Fitting a nanobody to a BLUF blue-light sensor

How does a binder cover oily side chains while satisfying the charges right beside them? This site on the blue-light sensor BLUF from Rhodobacterales poses that problem, mixing leucine, isoleucine and valine with acidic groups and exposed backbone.

The target sequence: MSELMTISYRSLARLREPSSQLQAILEESRQRNDELGVTGILLFDGTYFMQTIEGPVEATASVFARIVEDGRHDDVVPFGVAKIAKRAFPDWTMELIGPEVTADIVPDMEEFDFTDRRLRLVHKAVKKIAA

The starting nanobody: QVQLVESGGGLVQAGGSLRLSCAASGRTSSIKAMGWFRQAPGKEREFVAAIIWKGDRTYYADSVKGRFTISRDNAKNTVYLQMNSLKPEDTAVYYCAAMLAISSVSSERDYQYWGQGTQVTVSS

All structures and changes in binding here come from computer prediction, with nothing measured in the lab. Numbering runs sequentially along each chain, without an antibody scheme. Each round mutates the best design so far, and mutations carry forward only when they improve it.

Round 1 puts asparagine in place of the binder's Asp110, which hydrogen-bonds to target Ser19. The variant comes out far behind in the prediction, with no reliable bound arrangement. The two side chains are similar in shape, so the negative charge may matter.

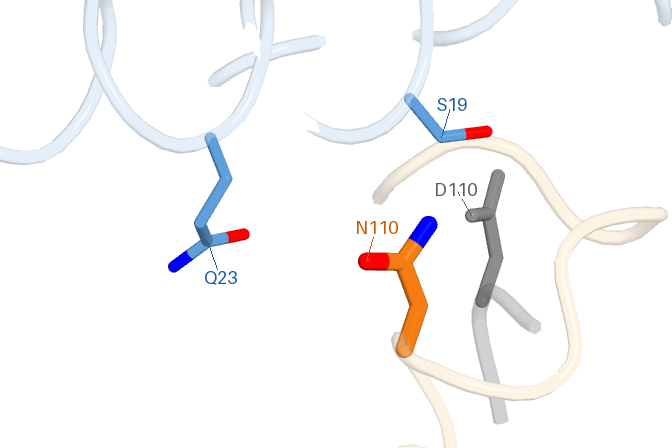
Asparagine (orange) in place of Asp110 (gray), with target Ser19 and Gln23 (blue). In every panel, a dashed line is a polar contact in that particular model; the description keeps to bonds found in a majority of the models.

Round 2 tries asparagine in place of Ser104, which rests on target Pro99 and hydrogen-bonds to Glu100. The prediction puts it far behind and cannot place the binder with confidence. Perhaps only a small side chain fits here.

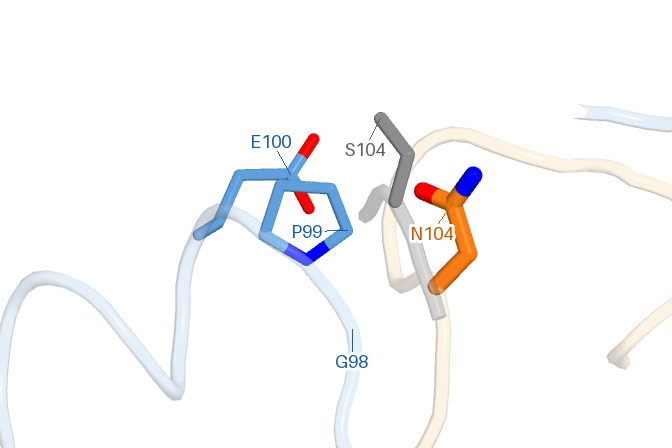
Asparagine in place of Ser104, with target Gly98, Pro99 and Glu100.

In round 3, leucine goes in place of Ser103, which only grazes target Leu96, Gly98, Pro99 and Glu100. This comes out far ahead in the prediction and is kept. The leucine lies against target Gln23 and Leu96, probably burying oily surface that serine cannot, although binder Ile52 loses touch with target Ile129.

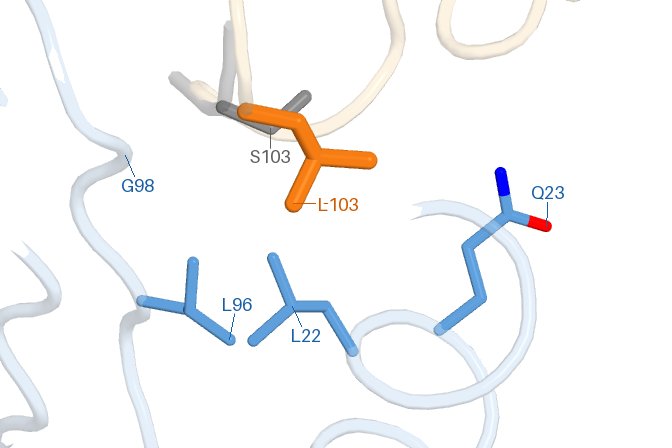
Leucine in place of Ser103, with target Leu22, Gln23, Leu96 and Gly98.

Round 4 combines methionine in place of Tyr59 with tyrosine in place of Ser106. Tyr59 covers target Glu100, Val101 and Asp104, hydrogen-bonding to the last, while Ser106 bonds to Glu100 through both backbone and side chain. The pair falls far behind in the prediction, leaving no trustworthy complex. Lost hydrogen bonds at either position could be responsible.

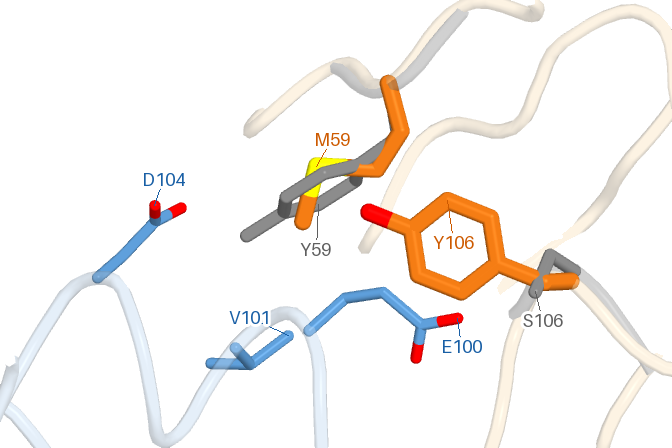
Methionine at 59 and tyrosine at 106, overlaid on the earlier pose, with target Glu100, Val101 and Asp104.

Round 5 puts leucine in place of Lys54, which leans on target Ile129 and Ala131, and valine in place of Ala101, which brushes target Leu26. The predicted result is far behind. With no dependable structure, the cause stays unclear.

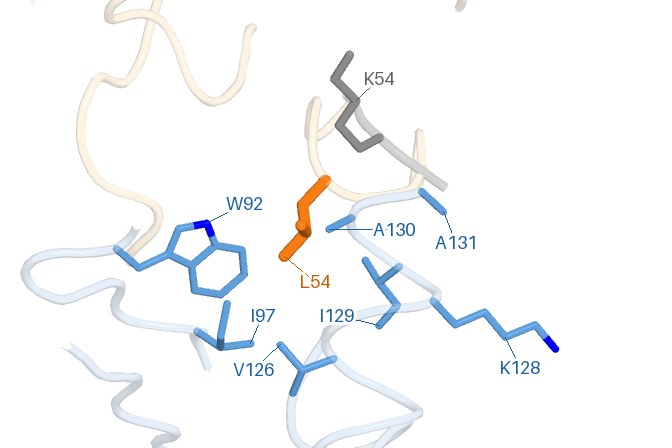
Leucine in place of Lys54, with target residues including Ile129 and Ala131.

Round 6 tries asparagine in place of that same Lys54, plus methionine in place of Arg57, which forms a salt bridge with target Asp104 and touches Ile129. Together they come out ahead in the prediction, and both stay. Asn54 hydrogen-bonds to the target backbone at Ala131, while Met57 spreads across target Val101, Asp104 and Ile129. These contacts may outweigh the salt bridge, but neither mutation can be credited alone.

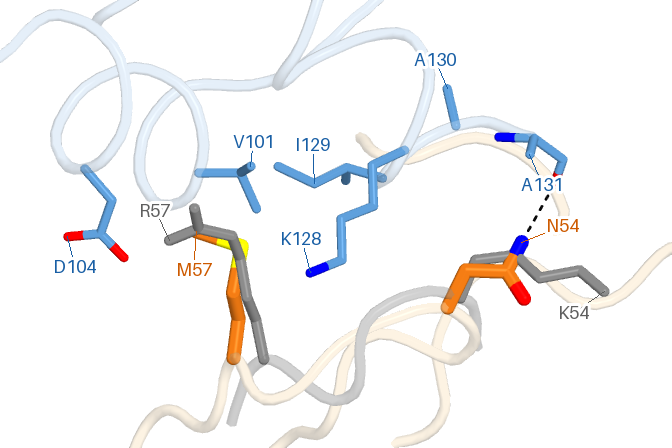
Asparagine at 54 and methionine at 57, with target residues including Val101, Asp104, Ile129 and Ala131.

Round 7 puts isoleucine in place of Lys32, which hydrogen-bonds to the target backbone at Ala130. It lands far behind in the prediction. Isoleucine touches Ala130 but cannot supply that bond, a likely cost. Binder Leu103 gains a backbone bond to target Gly98, while binder Ser104 and Arg109 lose contacts with target Pro99 and Glu17, respectively.

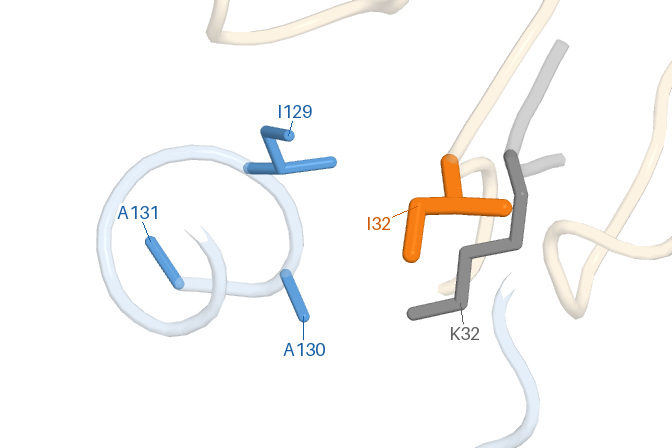
Isoleucine in place of Lys32, with target Ile129, Ala130 and Ala131.

Round 8 pairs serine in place of Lys32 with isoleucine in place of Val105, which rests against target Glu100 and bonds to it through the backbone. The prediction places this behind. Ile105 keeps those contacts and adds target Val101, but Ser32 seems too short to hold the target.

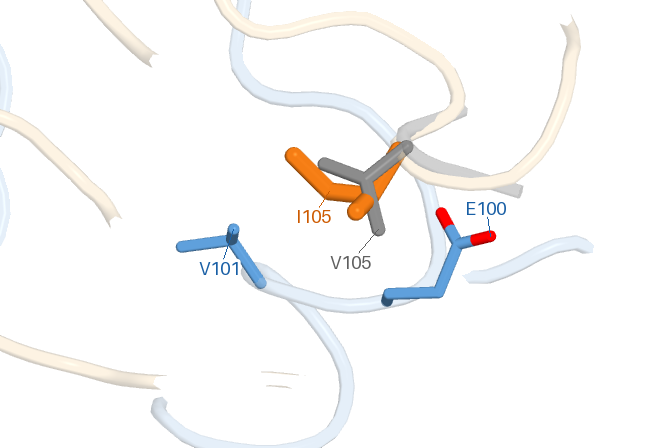
Isoleucine in place of Val105, with target Glu100 and Val101.

Round 9 brings lysine in place of Tyr59, on the target's Glu100 to Asp104 patch, and glutamine in place of Asp110, the partner of target Ser19. The variant trails far behind in the prediction. Lys59 makes a salt bridge with target Asp104 and bonds to Glu100's backbone but leaves Val101, and Gln110 merely skims target Ser19 and Gln23. Either loss might outweigh the new bonds.

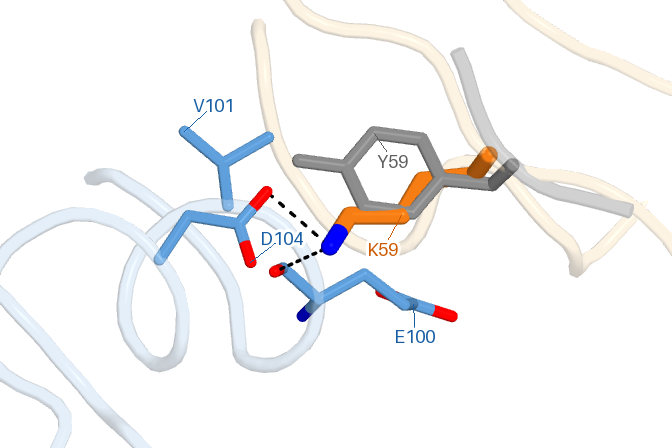
Lysine in place of Tyr59, with target Glu100, Val101 and Asp104.

Round 10 has methionine in place of Lys32, bonded to target Ala130, and asparagine in place of Arg109, salt-bridged to target Glu17. It comes out behind in the prediction. Met32 still touches Ala130, but both polar links vanish, apparently costing more than binder Asn54 gains from a new bond to target Ile129.

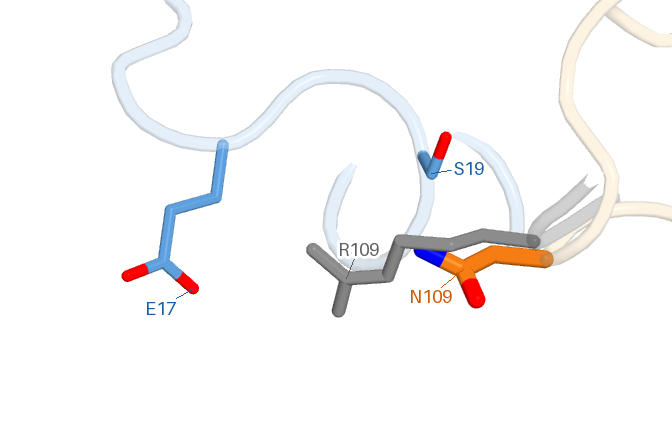
Asparagine in place of Arg109, with target Glu17 and Ser19.

Round 11 puts glycine in place of Ser106, bonded to target Glu100, and aspartate in place of Ser107, which hardly reaches target Ser19. The prediction is about level, so neither is kept. Gly106 retains the backbone bond, suggesting that the serine hydroxyl is dispensable.

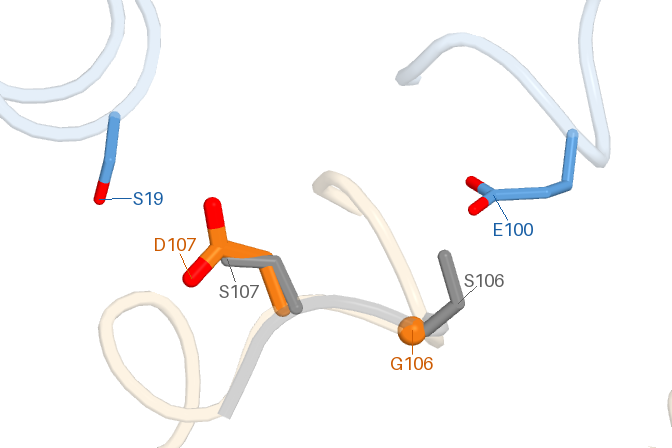
Glycine at 106 and aspartate at 107, with target Ser19 and Glu100.

Round 12 tries leucine in place of Lys32, the link to target Ala130, and isoleucine in place of Ser107, near target Ser19. This pair falls behind in the prediction. Ile107 finds no lasting contact, and binder Ile102 slips off target Ile129. Leu32 meets Ala130 without a hydrogen bond, again a plausible cost.

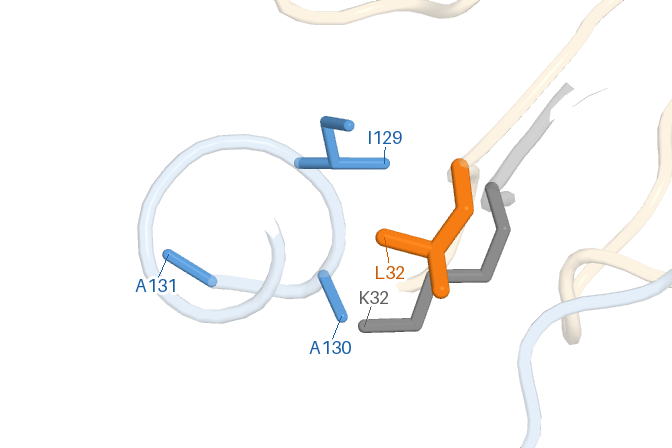
Leucine in place of Lys32, with target Ile129, Ala130 and Ala131.

Round 13 puts methionine in place of Ile52, which sits on target Val101. It comes out roughly even in the prediction and is not retained. Methionine covers the same valine, so either oily residue seems adequate, though binder Arg109 loses its salt bridge.

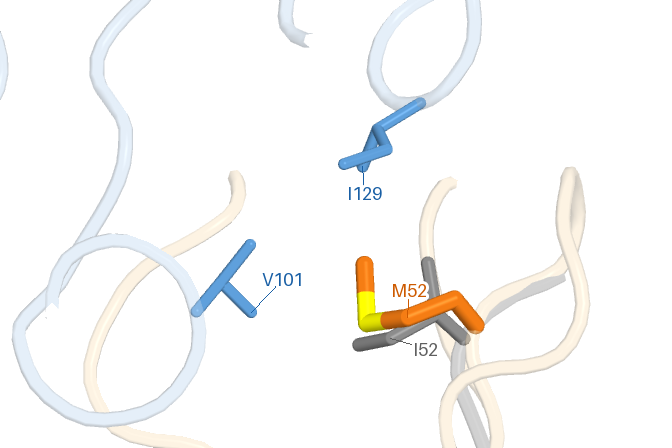
Methionine in place of Ile52, with target Val101 and Ile129.

Round 14 combines leucine in place of Met57, on target Val101, Asp104 and Ile129, with lysine in place of Ile102. That isoleucine nestles among target Ile97, Val101, Ile129 and Ala130 and pairs backbones with Gly98. The prediction leaves the variant far behind, without a convincing complex. Burying a charge is a likely problem, although the leucine may contribute.

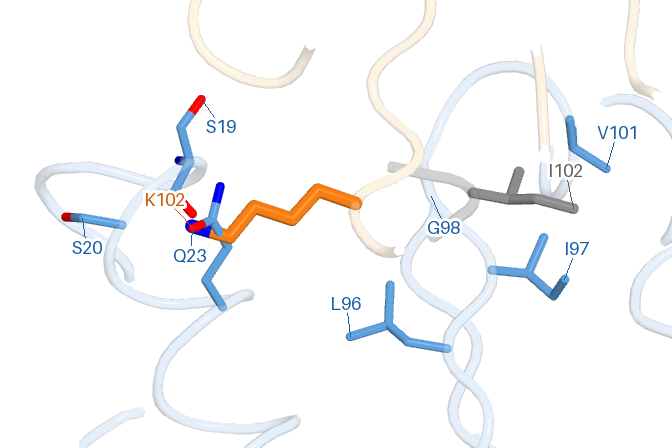
Lysine in place of Ile102, overlaid on the earlier pose, with target residues including Ile97, Gly98 and Val101.

Round 15 puts arginine in place of Val105, against target Glu100, and serine in place of Asp110, bonded to target Ser19. These come out far behind in the prediction, and the binder's placement is uncertain. That fits a need for Asp110, though the bulky arginine could also interfere.

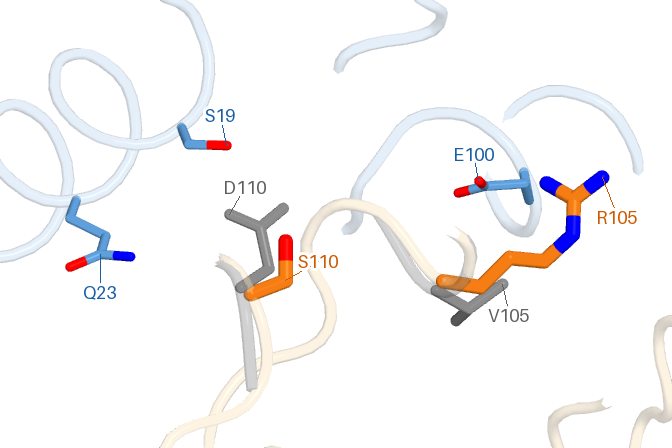
Arginine at 105 and serine at 110, overlaid on the earlier pose, with target Ser19, Gln23 and Glu100.

Round 16 tries tryptophan in place of Ile102, in its oily cluster, and lysine in place of Leu103, on target Gln23 and Leu96. The predicted outcome is far behind. Trp102 keeps its backbone bond and touches target Glu95 and Ile97 but loses the rest of the cluster, while Lys103 bonds to Gln23 and leaves Leu96. Binder Lys32, Asn54 and Arg109 also lose their polar links, suggesting a widely disturbed fit.

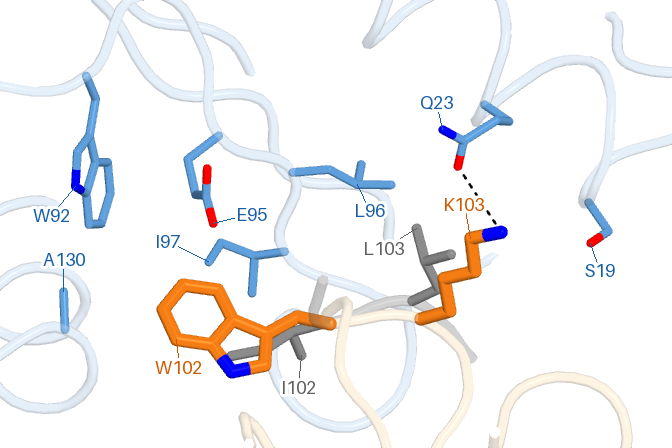
Tryptophan at 102 and lysine at 103, with target residues including Gln23, Glu95, Leu96 and Ile97.

Round 17 puts leucine in place of both Lys32 and Val105, the respective partners of target Ala130 and Glu100. The design comes out behind in the prediction. Leu105 preserves valine's contacts and Leu32 touches Ala130, but hydrogen bonds from binder positions 32 and 104 disappear, which may explain the drop.

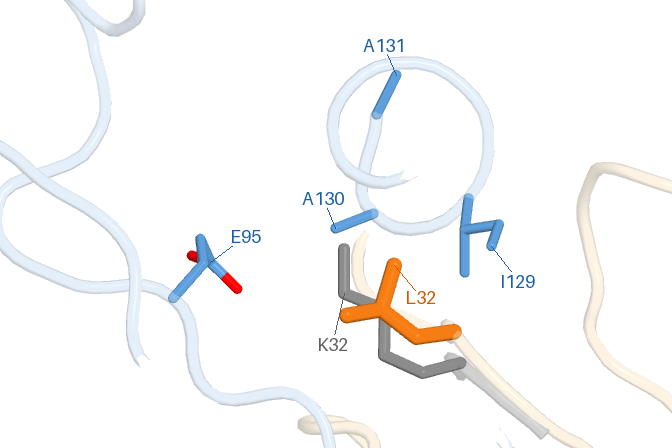
Leucine in place of Lys32, with target Glu95, Ile129, Ala130 and Ala131.

Round 18 brings threonine in place of Ala101 and asparagine in place of Ser107, which only brush target Leu26 and Ser19, respectively. The pair comes out ahead in the prediction and is kept. Thr101 settles against target Leu26 and Leu96, and Asn107 hydrogen-bonds to Ser19. Binder Asn54 and Leu103 also pick up target Ile129 and Leu22, respectively. Either mutation, or both, may help by closing a small gap.

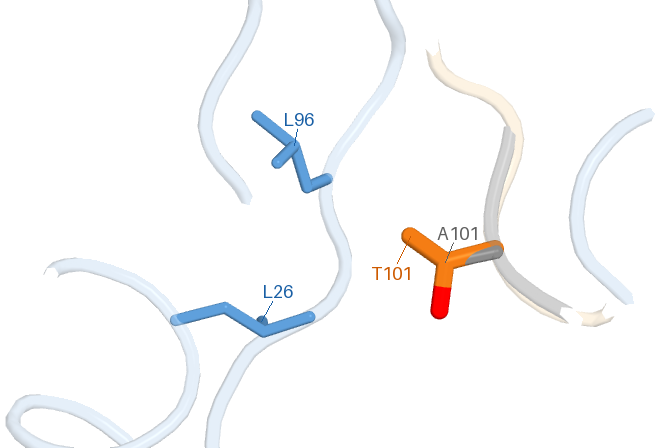
Threonine in place of Ala101, with target Leu26 and Leu96.

The best design overall carries Asn54, Met57, Thr101, Leu103 and Asn107. It comes out far ahead of the start in the prediction, with a confidently modelled interface.

Its sequence: QVQLVESGGGLVQAGGSLRLSCAASGRTSSIKAMGWFRQAPGKEREFVAAIIWNGDMTYYADSVKGRFTISRDNAKNTVYLQMNSLKPEDTAVYYCAAMLTILSVSNERDYQYWGQGTQVTVSS

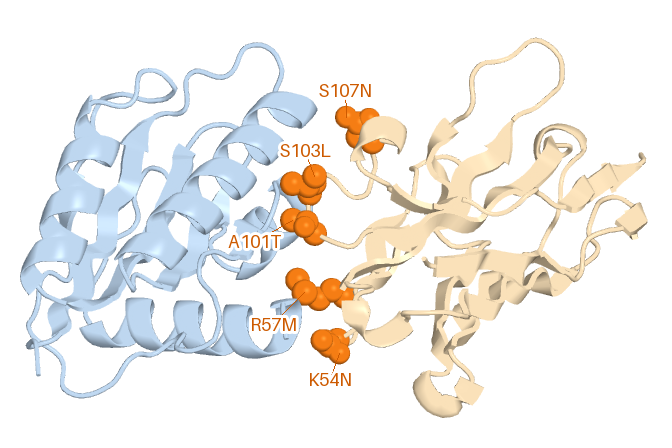
The final complex, with the target pale blue, the binder pale orange and the changed side chains as orange spheres.

The predictions favor a binder with moderately sized oily side chains at its center. Ile102 fits among target Ile97, Val101 and Ile129, and Leu103 covers target Leu22, Gln23 and Leu96. Binder Met57, Tyr59 and either isoleucine or methionine at 52 gather around target Val101, while compact Thr101 reaches target Leu26.

Around that center, they favor well-placed polar groups: Lys32 and Asn54 for the backbone at the target's end, Tyr59's hydroxyl for target Asp104, small Ser104 and the following backbone for target Glu100, and Asp110 and Asn107 for target Ser19. The choices at binder positions 54, 57, 101 and 107 have support only as pairs.

The changes to avoid, by these predictions, are replacing binder Lys32 or Asp110, enlarging Ser104 and, on the weaker evidence of paired mutations, removing Tyr59, putting lysine at 102 or 103, or putting tryptophan at 102. The more promising places to build are small residues that fall just short of the target, provided the new side chain suits the surface it reaches.